Researcher: The target is an HPt domain-containing protein from Bacteroidota, possibly just one domain of it: MNSGANHNHFAFSHPFNDQYINELYDNDPILIDETFGDVIREYSPMLQDVFVCYRAGDIRALRSAIHRIKPLLGYVGLTSIQSECQQFESNCERDVFPSLHDDFATLSANLTSAKALIEGEKARLEAFLNSR

The starting design is a 79-residue minibinder: SLEELESEAESIMSRLRSLASSGEATEDTVRSLKKELIRVFFRFYSDSDDDDEQSEDFDIRKKFIKDFNALADSIFDDD

The predicted pose of the binder on its target:
Amino acid sequence: MNSGANHNHFAFSHPFNDQYINELYDNDPILIDETFGDVIREYSPMLQDVFVCYRAGDIRALRSAIHRIKPLLGYVGLTSIQSECQQFESNCERDVFPSLHDDFATLSANLTSAKALIEGEKARLEAFLNSR
Amino acid sequence: SLEELESEAESIMSRLRSLASSGEATEDTVRSLKKELIRVFFRFYSDSDDDDEQSEDFDIRKKFIKDFNALADSIFDDD
Repeated sequence: MNSGANHNHFAFSHPFNDQYINELYDNDPILIDETFGDVIREYSPMLQDVFVCYRAGDIRALRSAIHRIKPLLGYVGLTSIQSECQQFESNCERDVFPSLHDDFATLSANLTSAKALIEGEKARLEAFLNSR
Repeated sequence: SLEELESEAESIMSRLRSLASSGEATEDTVRSLKKELIRVFFRFYSDSDDDDEQSEDFDIRKKFIKDFNALADSIFDDD
């Protein structure tokens, strides 16, 4: 049984990149909690824009919408999904890449799942901060 | 723009330094400034098509956060 003064520690769970988050925010969970909240507020409209651009068949607009949502994933430490956004942007620039629709199906599923992941992890972080 | 981000973030850093030097810093005022810093970051992360600018954006945010917390720690760690 841990009874030490420092056993009350929060660690970000997979798929969040815990080391990346703590380096970015200098181990400051209050700052991280505020950032997660701000990302949650911005995420749904940006995700909606991604789907609107895709359904319109406008590859240049789609690339731009992915470019805009990409930093939000970085701010919350979903670095694997952020990398998928970067790869998809590169694919959009080629126009002749034959698997663009398959790549989008994979990316859009991950982007859609990320909203719930971010909300769940923020709830875990809030519970930790409130228990201190 | 990055120039606007740096200017706004430096203004917040200057206000923190002023609170520290005047002896008026409290945990509440420092926390309020930290929240302002985060809001600055979000206002200026928007749609640059330049990948180098987005990477530099992350590095600048890390620098300001680290500097902010170091100063805040120095204000409250003198016990």

Where do they meet?

Modeller: The binder's second and third helices, with the loop between them, cover a largely helical site. The target offers nonpolar and aromatic surface at Leu24, Tyr25, Leu31, Val39, Pro71, Leu72 and Tyr75, along with acidic Asp26, Asp28, Glu34 and Asp38, and His67 and Lys70. Every structure here, and every gain, loss or tie, is a computational estimate rather than a measurement.

Researcher: Each round is compared with the reference, the best design so far. My colleague thinks Lys34Arg, in the binder's second helix, weakens binding. Is that so?

Modeller: Yes, in the prediction. Lys34 forms a salt bridge with target Asp28 and lies against Leu31. Arginine keeps the charge, yet no reliable pose emerges, so charge alone seems insufficient.

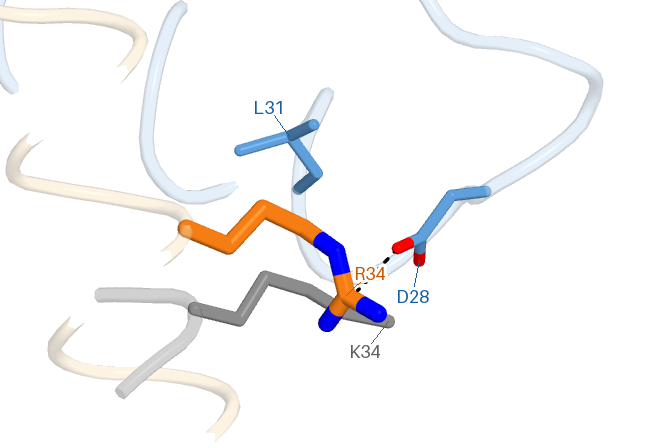
Lys34Arg near Asp28 and Leu31, with the old side chain gray, the new one orange and target residues blue. Dashes in these pictures mark polar contacts in a single prediction; the text goes by what most predictions agree on, which may be fewer bonds.

Researcher: Any binding penalty from Lys34Glu?

Modeller: Yes, a predicted penalty, and the binder's placement is uncertain. Glutamate would face target Asp28 with a like charge, plausibly turning attraction into repulsion. Lys34 stays.

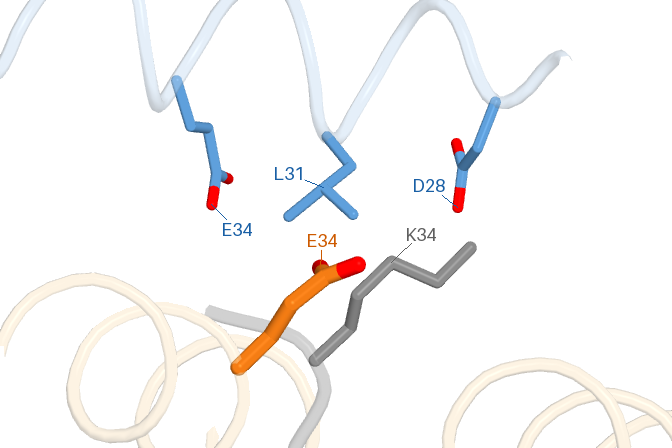
Lys34Glu with target Asp28, Leu31 and Glu34.

Researcher: Is the Lys34Phe/Lys35Asn/Ser48Asn/Phe58Tyr variant a weaker or stronger partner?

Modeller: Much weaker, the model suggests, with no dependable pose. It removes the lysines that pair with target Asp28 and Glu34, a plausible cost. But it also alters loop residue Ser48, beside target His67, and third-helix Phe58, against Gly74 and Tyr75, so blame cannot be assigned.

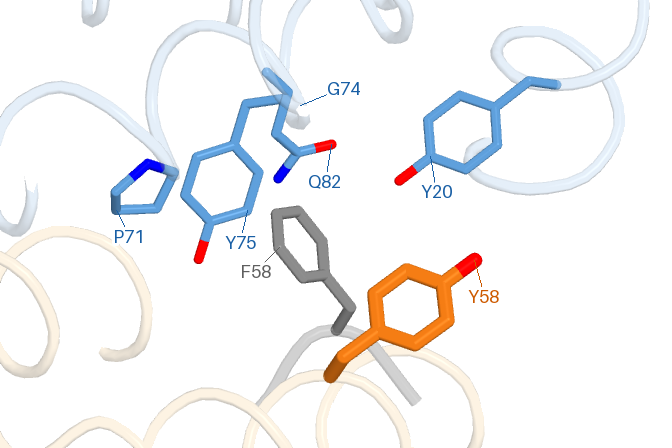
Phe58Tyr with target Tyr20, Pro71, Gly74, Tyr75 and Gln82.

Researcher: How does Asp47Gly/Gln54Ile/Phe58Tyr change binding?

Modeller: It leaves predicted binding about as is. Asp47 only grazed the target, but Gln54's hydrogen bonds to target His67 and Lys70 disappear, and Tyr58 merely brushes Tyr20. Binder Arg61 loses its bond to target Tyr75, while binder Arg39 gains a salt bridge to Asp38, perhaps compensating. The starting design remains the reference.

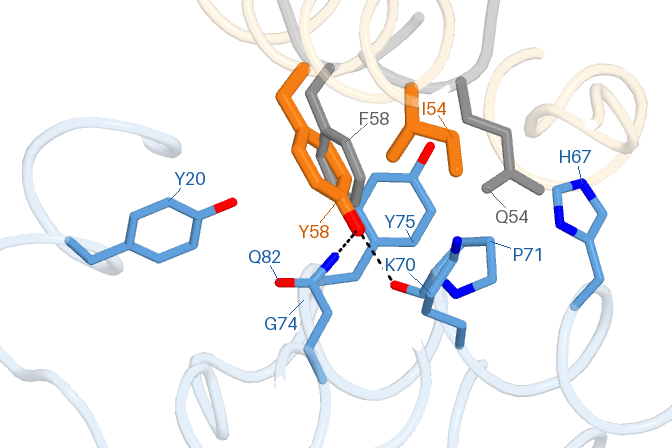
Phe58Tyr and Gln54Ile with target residues including His67, Lys70 and Tyr75.

Researcher: Say we introduce Ile38Ala/Phe58Tyr/Asp73Arg. Gain, loss or no real change?

Modeller: A predicted gain, and all three carry forward. In the second helix, Ala38 touches target Glu34 where isoleucine touched Leu31. Tyr58 keeps the contacts with target Gly74 and Tyr75, adds Leu24, and hydrogen-bonds to Tyr75's backbone. In the third helix, previously unengaged position 73 turns positive and pairs with target Asp26. Any of them could contribute.

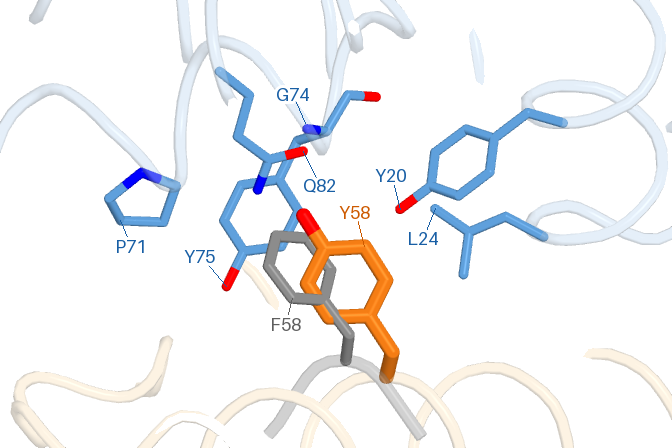
Phe58Tyr with target residues including Leu24, Gly74 and Tyr75.

Researcher: Is Phe42Arg/Asp49Glu/Lys62Glu/Asn69Ser better, worse or the same?

Modeller: Far worse by prediction, without a credible pose. Arg42 puts a charge where a ring lay against target Val39 and Leu72. Glu62 reverses the charge facing target Glu23, and Ser69 shortens a side chain that bonded to Asp26 and Asp28. Those may all cost something, whereas binder Asp49 had hardly any contact to lose.

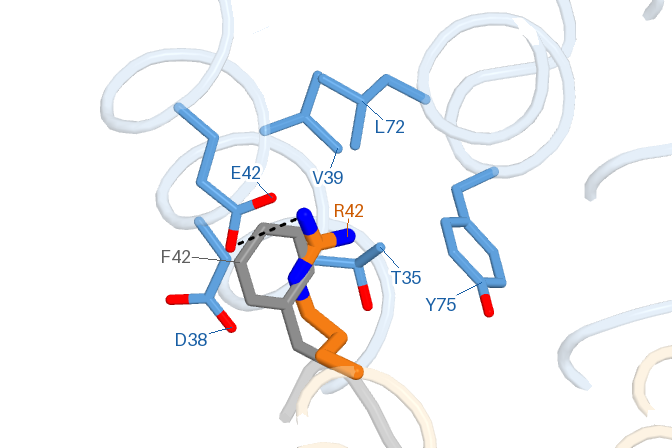
Phe42Arg with target residues including Asp38, Val39 and Leu72.

Researcher: Would my colleague be correct that Tyr58Ala binds more poorly than the reference?

Modeller: Yes, as modelled. Tyrosine lay across target Leu24, Gly74 and Tyr75 and supplied a hydrogen bond. Alanine makes no lasting contact and the binder sits differently, suggesting that the ring helps seat the third helix.

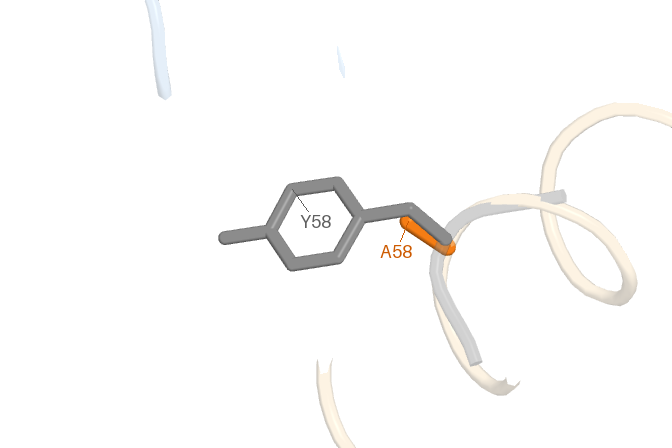
Tyr58Ala, with the old binder laid onto the new pose.

Researcher: Does Phe42Leu carry a binding penalty?

Modeller: None; it is a predicted bonus and joins the reference. This second-helix residue still meets target Asp38, Val39 and Leu72, and trades Glu42 for Tyr75. A smaller, flexible hydrophobic side chain may fit this patch better, even though a few contacts elsewhere lapse, including binder Asp51's bond to target Gln86.

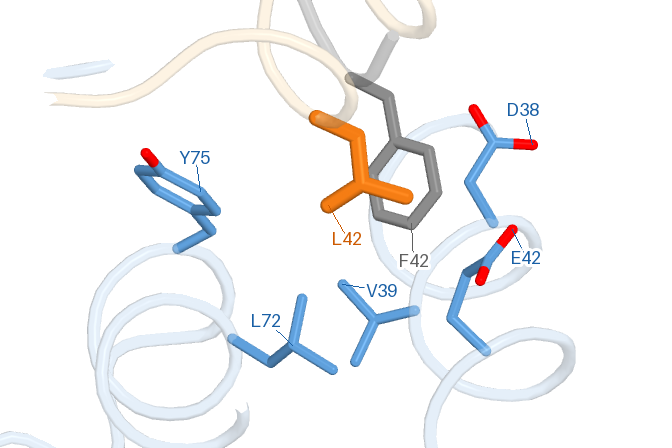
Phe42Leu with target Asp38, Val39, Glu42, Leu72 and Tyr75.

Researcher: Does Lys66Leu make a weaker or stronger partner?

Modeller: Much weaker, in the prediction. Third-helix Lys66 only skimmed target Asp26; leucine presses against it but offers a carboxylate no polar partner. Binder Asn69 also loses its bond to target Asp28, and binder Asp49 its salt bridge to Arg63. Positive charge may matter here even without close pairing.

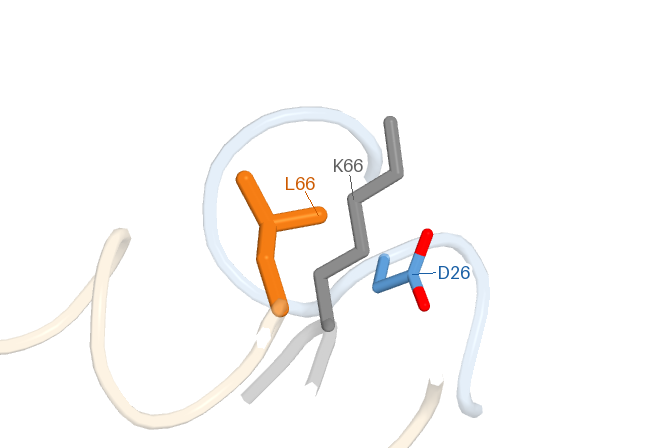
Lys66Leu beside target Asp26.

Researcher: Briefly, what does Arg31Ser/Tyr58Phe/Lys62Ala do to binding?

Modeller: It erodes predicted binding. Ser31 drops a faint contact with target Ile30. Phe58 still reaches target Tyr20 and Leu24 and adds Glu23, while Ala62 rests on Leu24. Binder Lys34 and Leu42 lose packing against target Asp28 and Val39, although new backbone hydrogen bonds appear. Removing two positive charges near an acidic surface might matter, but the contacts give no clear cause.

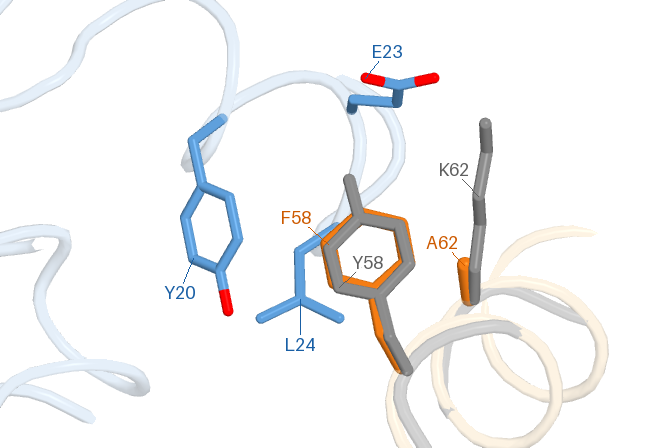
Tyr58Phe and Lys62Ala with target Tyr20, Glu23 and Leu24.

Researcher: Suppose we make Lys35Met/Ala38Ile/Arg73Ala. Gain, loss or neither?

Modeller: A large predicted loss. Met35 and Ala73 give up salt bridges to target Glu34 and Asp26. Ile38 fills more space, against target Tyr25, Leu31 and Thr35, but binder Lys34, Leu42 and Asn69 each lose a contact. The added bulk may displace its neighbours, though the charge changes prevent a separate verdict.

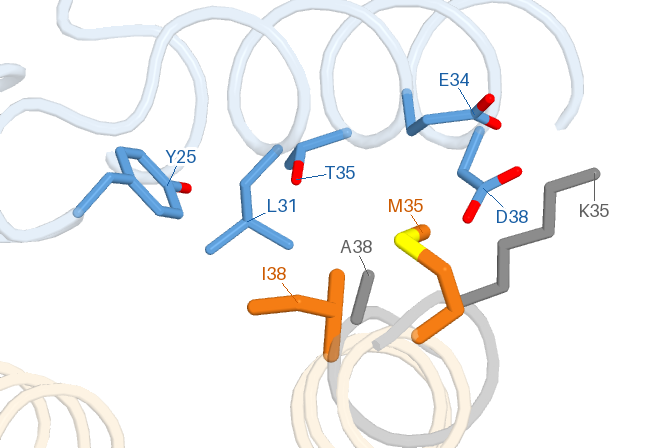
Ala38Ile and Lys35Met with target Tyr25, Leu31, Glu34, Thr35 and Asp38.

Researcher: How does Lys34Asp/Arg39Lys/Arg61Asn/Ile65Ala compare: better, worse or the same?

Modeller: Far worse in the model, with no trustworthy placement. Asp34 would confront target Asp28, echoing the glutamate round. In the third helix, Asn61 replaces an arginine that lay on and bonded to target Tyr75, and Ala65 trims the side chain covering Tyr25 and Leu31. Binder Arg39 only brushed target Asp38, so the other three are likelier causes.

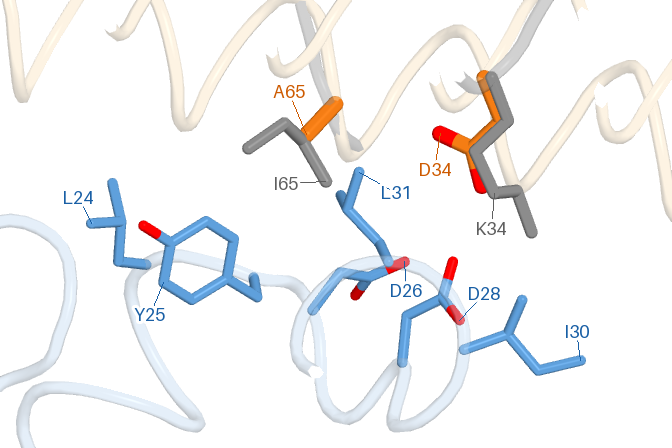
Lys34Asp and Ile65Ala, laid onto the earlier design's pose, near target Tyr25, Asp28 and Leu31.

Researcher: My colleague expects Lys35Gln/Tyr45Ile/Asp47Gly/Lys62Leu to bind more poorly. Do you agree?

Modeller: Yes, the predicted drop is large and the pose unresolved. In the reference, Lys35 pairs with target Glu34, Tyr45 rests on Pro71 and Tyr75, Asp47 makes a backbone hydrogen bond to His67, and Lys62 grazes Glu23 and Leu24. Glycine might loosen the second helix's end, but no mutation is isolated.

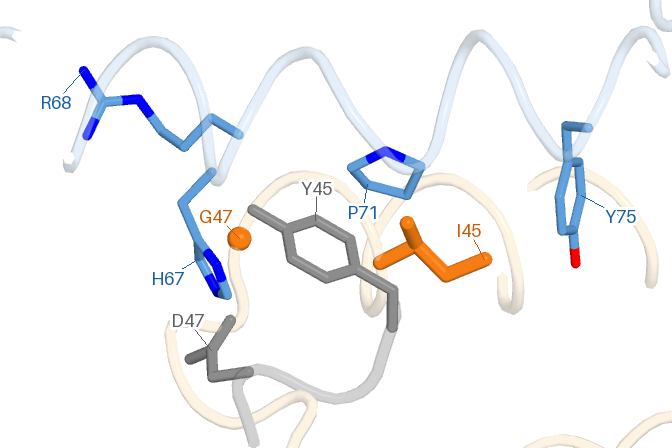
Tyr45Ile and Asp47Gly with target His67, Arg68, Pro71 and Tyr75.

Researcher: Is there a penalty for Lys35Ala/Tyr45Ile/Ser55Asp/Arg61Phe?

Modeller: No, a large predicted bonus, and all four enter the reference. Phe61 trades arginine's hydrogen bond to target Tyr75 for packing across Leu24, Tyr25 and Tyr75, a natural setting for an aromatic ring. Ile45 still meets target Pro71 and Tyr75, Ala35 gives up the Glu34 salt bridge, and position 55 stays out of contact. Binder Asp51 also pairs with target Lys70. Phe61 is an appealing explanation, but an unproven one.

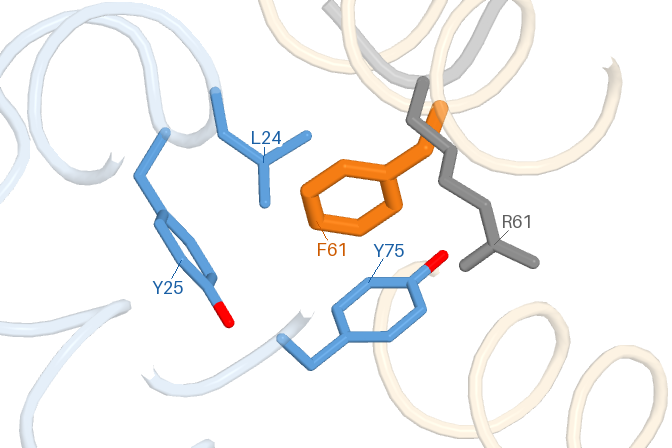
Arg61Phe with target Leu24, Tyr25 and Tyr75.

Researcher: Weaker or stronger with Ala38His/Ser46Val/Asp49Gln/Ile65Phe?

Modeller: Much weaker, by prediction. His38 gains packing on target Tyr25 and Leu31 and hydrogen bonds to Tyr75, but binder Leu42 comes away from target Asp38 and Val39. Phe65 keeps target Tyr25 and loses Leu31, Gln49 loses a backbone bond to His67, and Val46 remains marginal. Two larger side chains may be crowding the same patch.

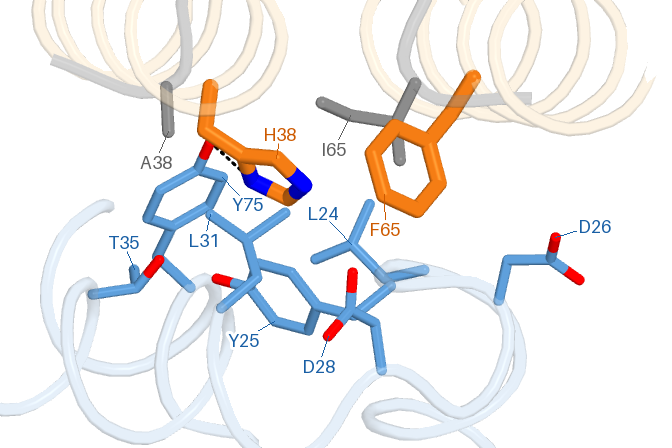
Ile65Phe and Ala38His with target residues including Tyr25, Leu31 and Tyr75.

Researcher: Put briefly, how does Gln54Ile alone affect binding?

Modeller: It sharply erodes predicted binding. Third-helix Gln54 hydrogen-bonds to target His67, including its backbone. Isoleucine touches His67, Arg68 and Pro71, but its side chain cannot make those bonds. Binder Ser48 and Asp49 also lose their bonds to His67, and Asp51 its bridge to Lys70, despite new bonds elsewhere. The mutation was tolerated in an earlier combination, so Gln54's value probably depends on this surrounding network.

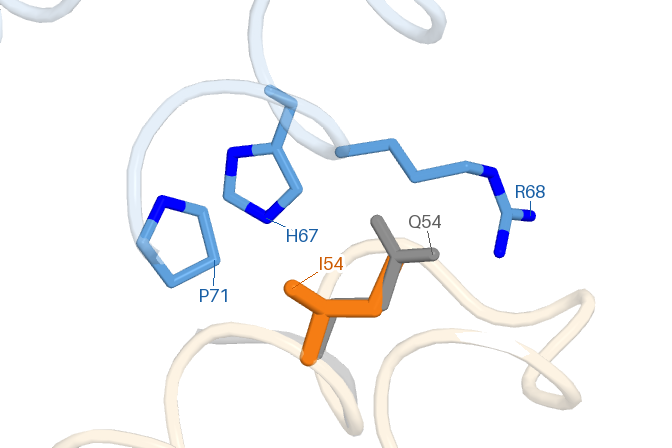
Gln54Ile with target His67, Arg68 and Pro71, the old binder laid onto the new pose.

Researcher: Say we introduce Tyr58Trp. Gain, loss or no real change?

Modeller: A large computed loss. Tryptophan keeps target Pro71, Gly74 and Tyr75, but loses Leu24 and tyrosine's hydrogen bonds to Gln82 and the Pro71 backbone. Binder Leu42, Lys62 and Lys66 also shed contacts, though Arg73 regains target Asp26. With alanine also worse, both size and the hydroxyl may matter.

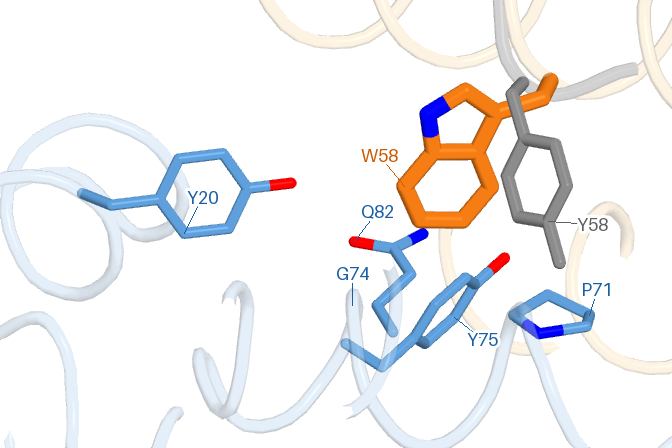
Tyr58Trp with target residues including Pro71, Tyr75 and Gln82, the old binder laid onto the new pose.

Researcher: Which design is best overall?

Modeller: The one carrying Lys35Ala/Ile38Ala/Phe42Leu/Tyr45Ile/Ser55Asp/Phe58Tyr/Arg61Phe/Asp73Arg. It is predicted to bind far better than the start, with a confidently modelled interface.

Its sequence is: SLEELESEAESIMSRLRSLASSGEATEDTVRSLKAELARVFLRFISDSDDDDEQDEDYDIFKKFIKDFNALARSIFDDD

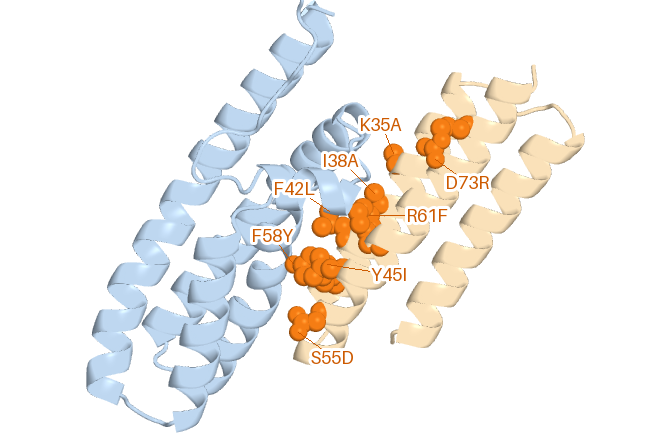
The whole final complex, with the target pale blue, the binder pale orange and side chains that differ from the start as orange spheres.

Researcher: What does this target want from a binder?

Modeller: The predictions favor a closely fitted hydrophobic centre. Binder Leu42, Ile45, Tyr58 and Phe61 surround target Tyr75, while Ile65 covers Tyr25 and Leu31. Single mutations support leucine at 42 and tyrosine at 58; the evidence for Ile45, Phe61, Ile65 and a small residue at 38 comes from combinations.

Around that centre, they favor polar partners: Lys34 for target Asp28, Lys66 and Asn69 near Asp26, and Gln54 for His67, supported by the binder's loop backbone and by Asp51's pairing with target Lys70. The original Lys35 salt bridge appears dispensable.

They argue against replacing Lys34, even with arginine, against alanine or tryptophan at 58, and against hydrophobic substitutes for Lys66 or, in this design, Gln54.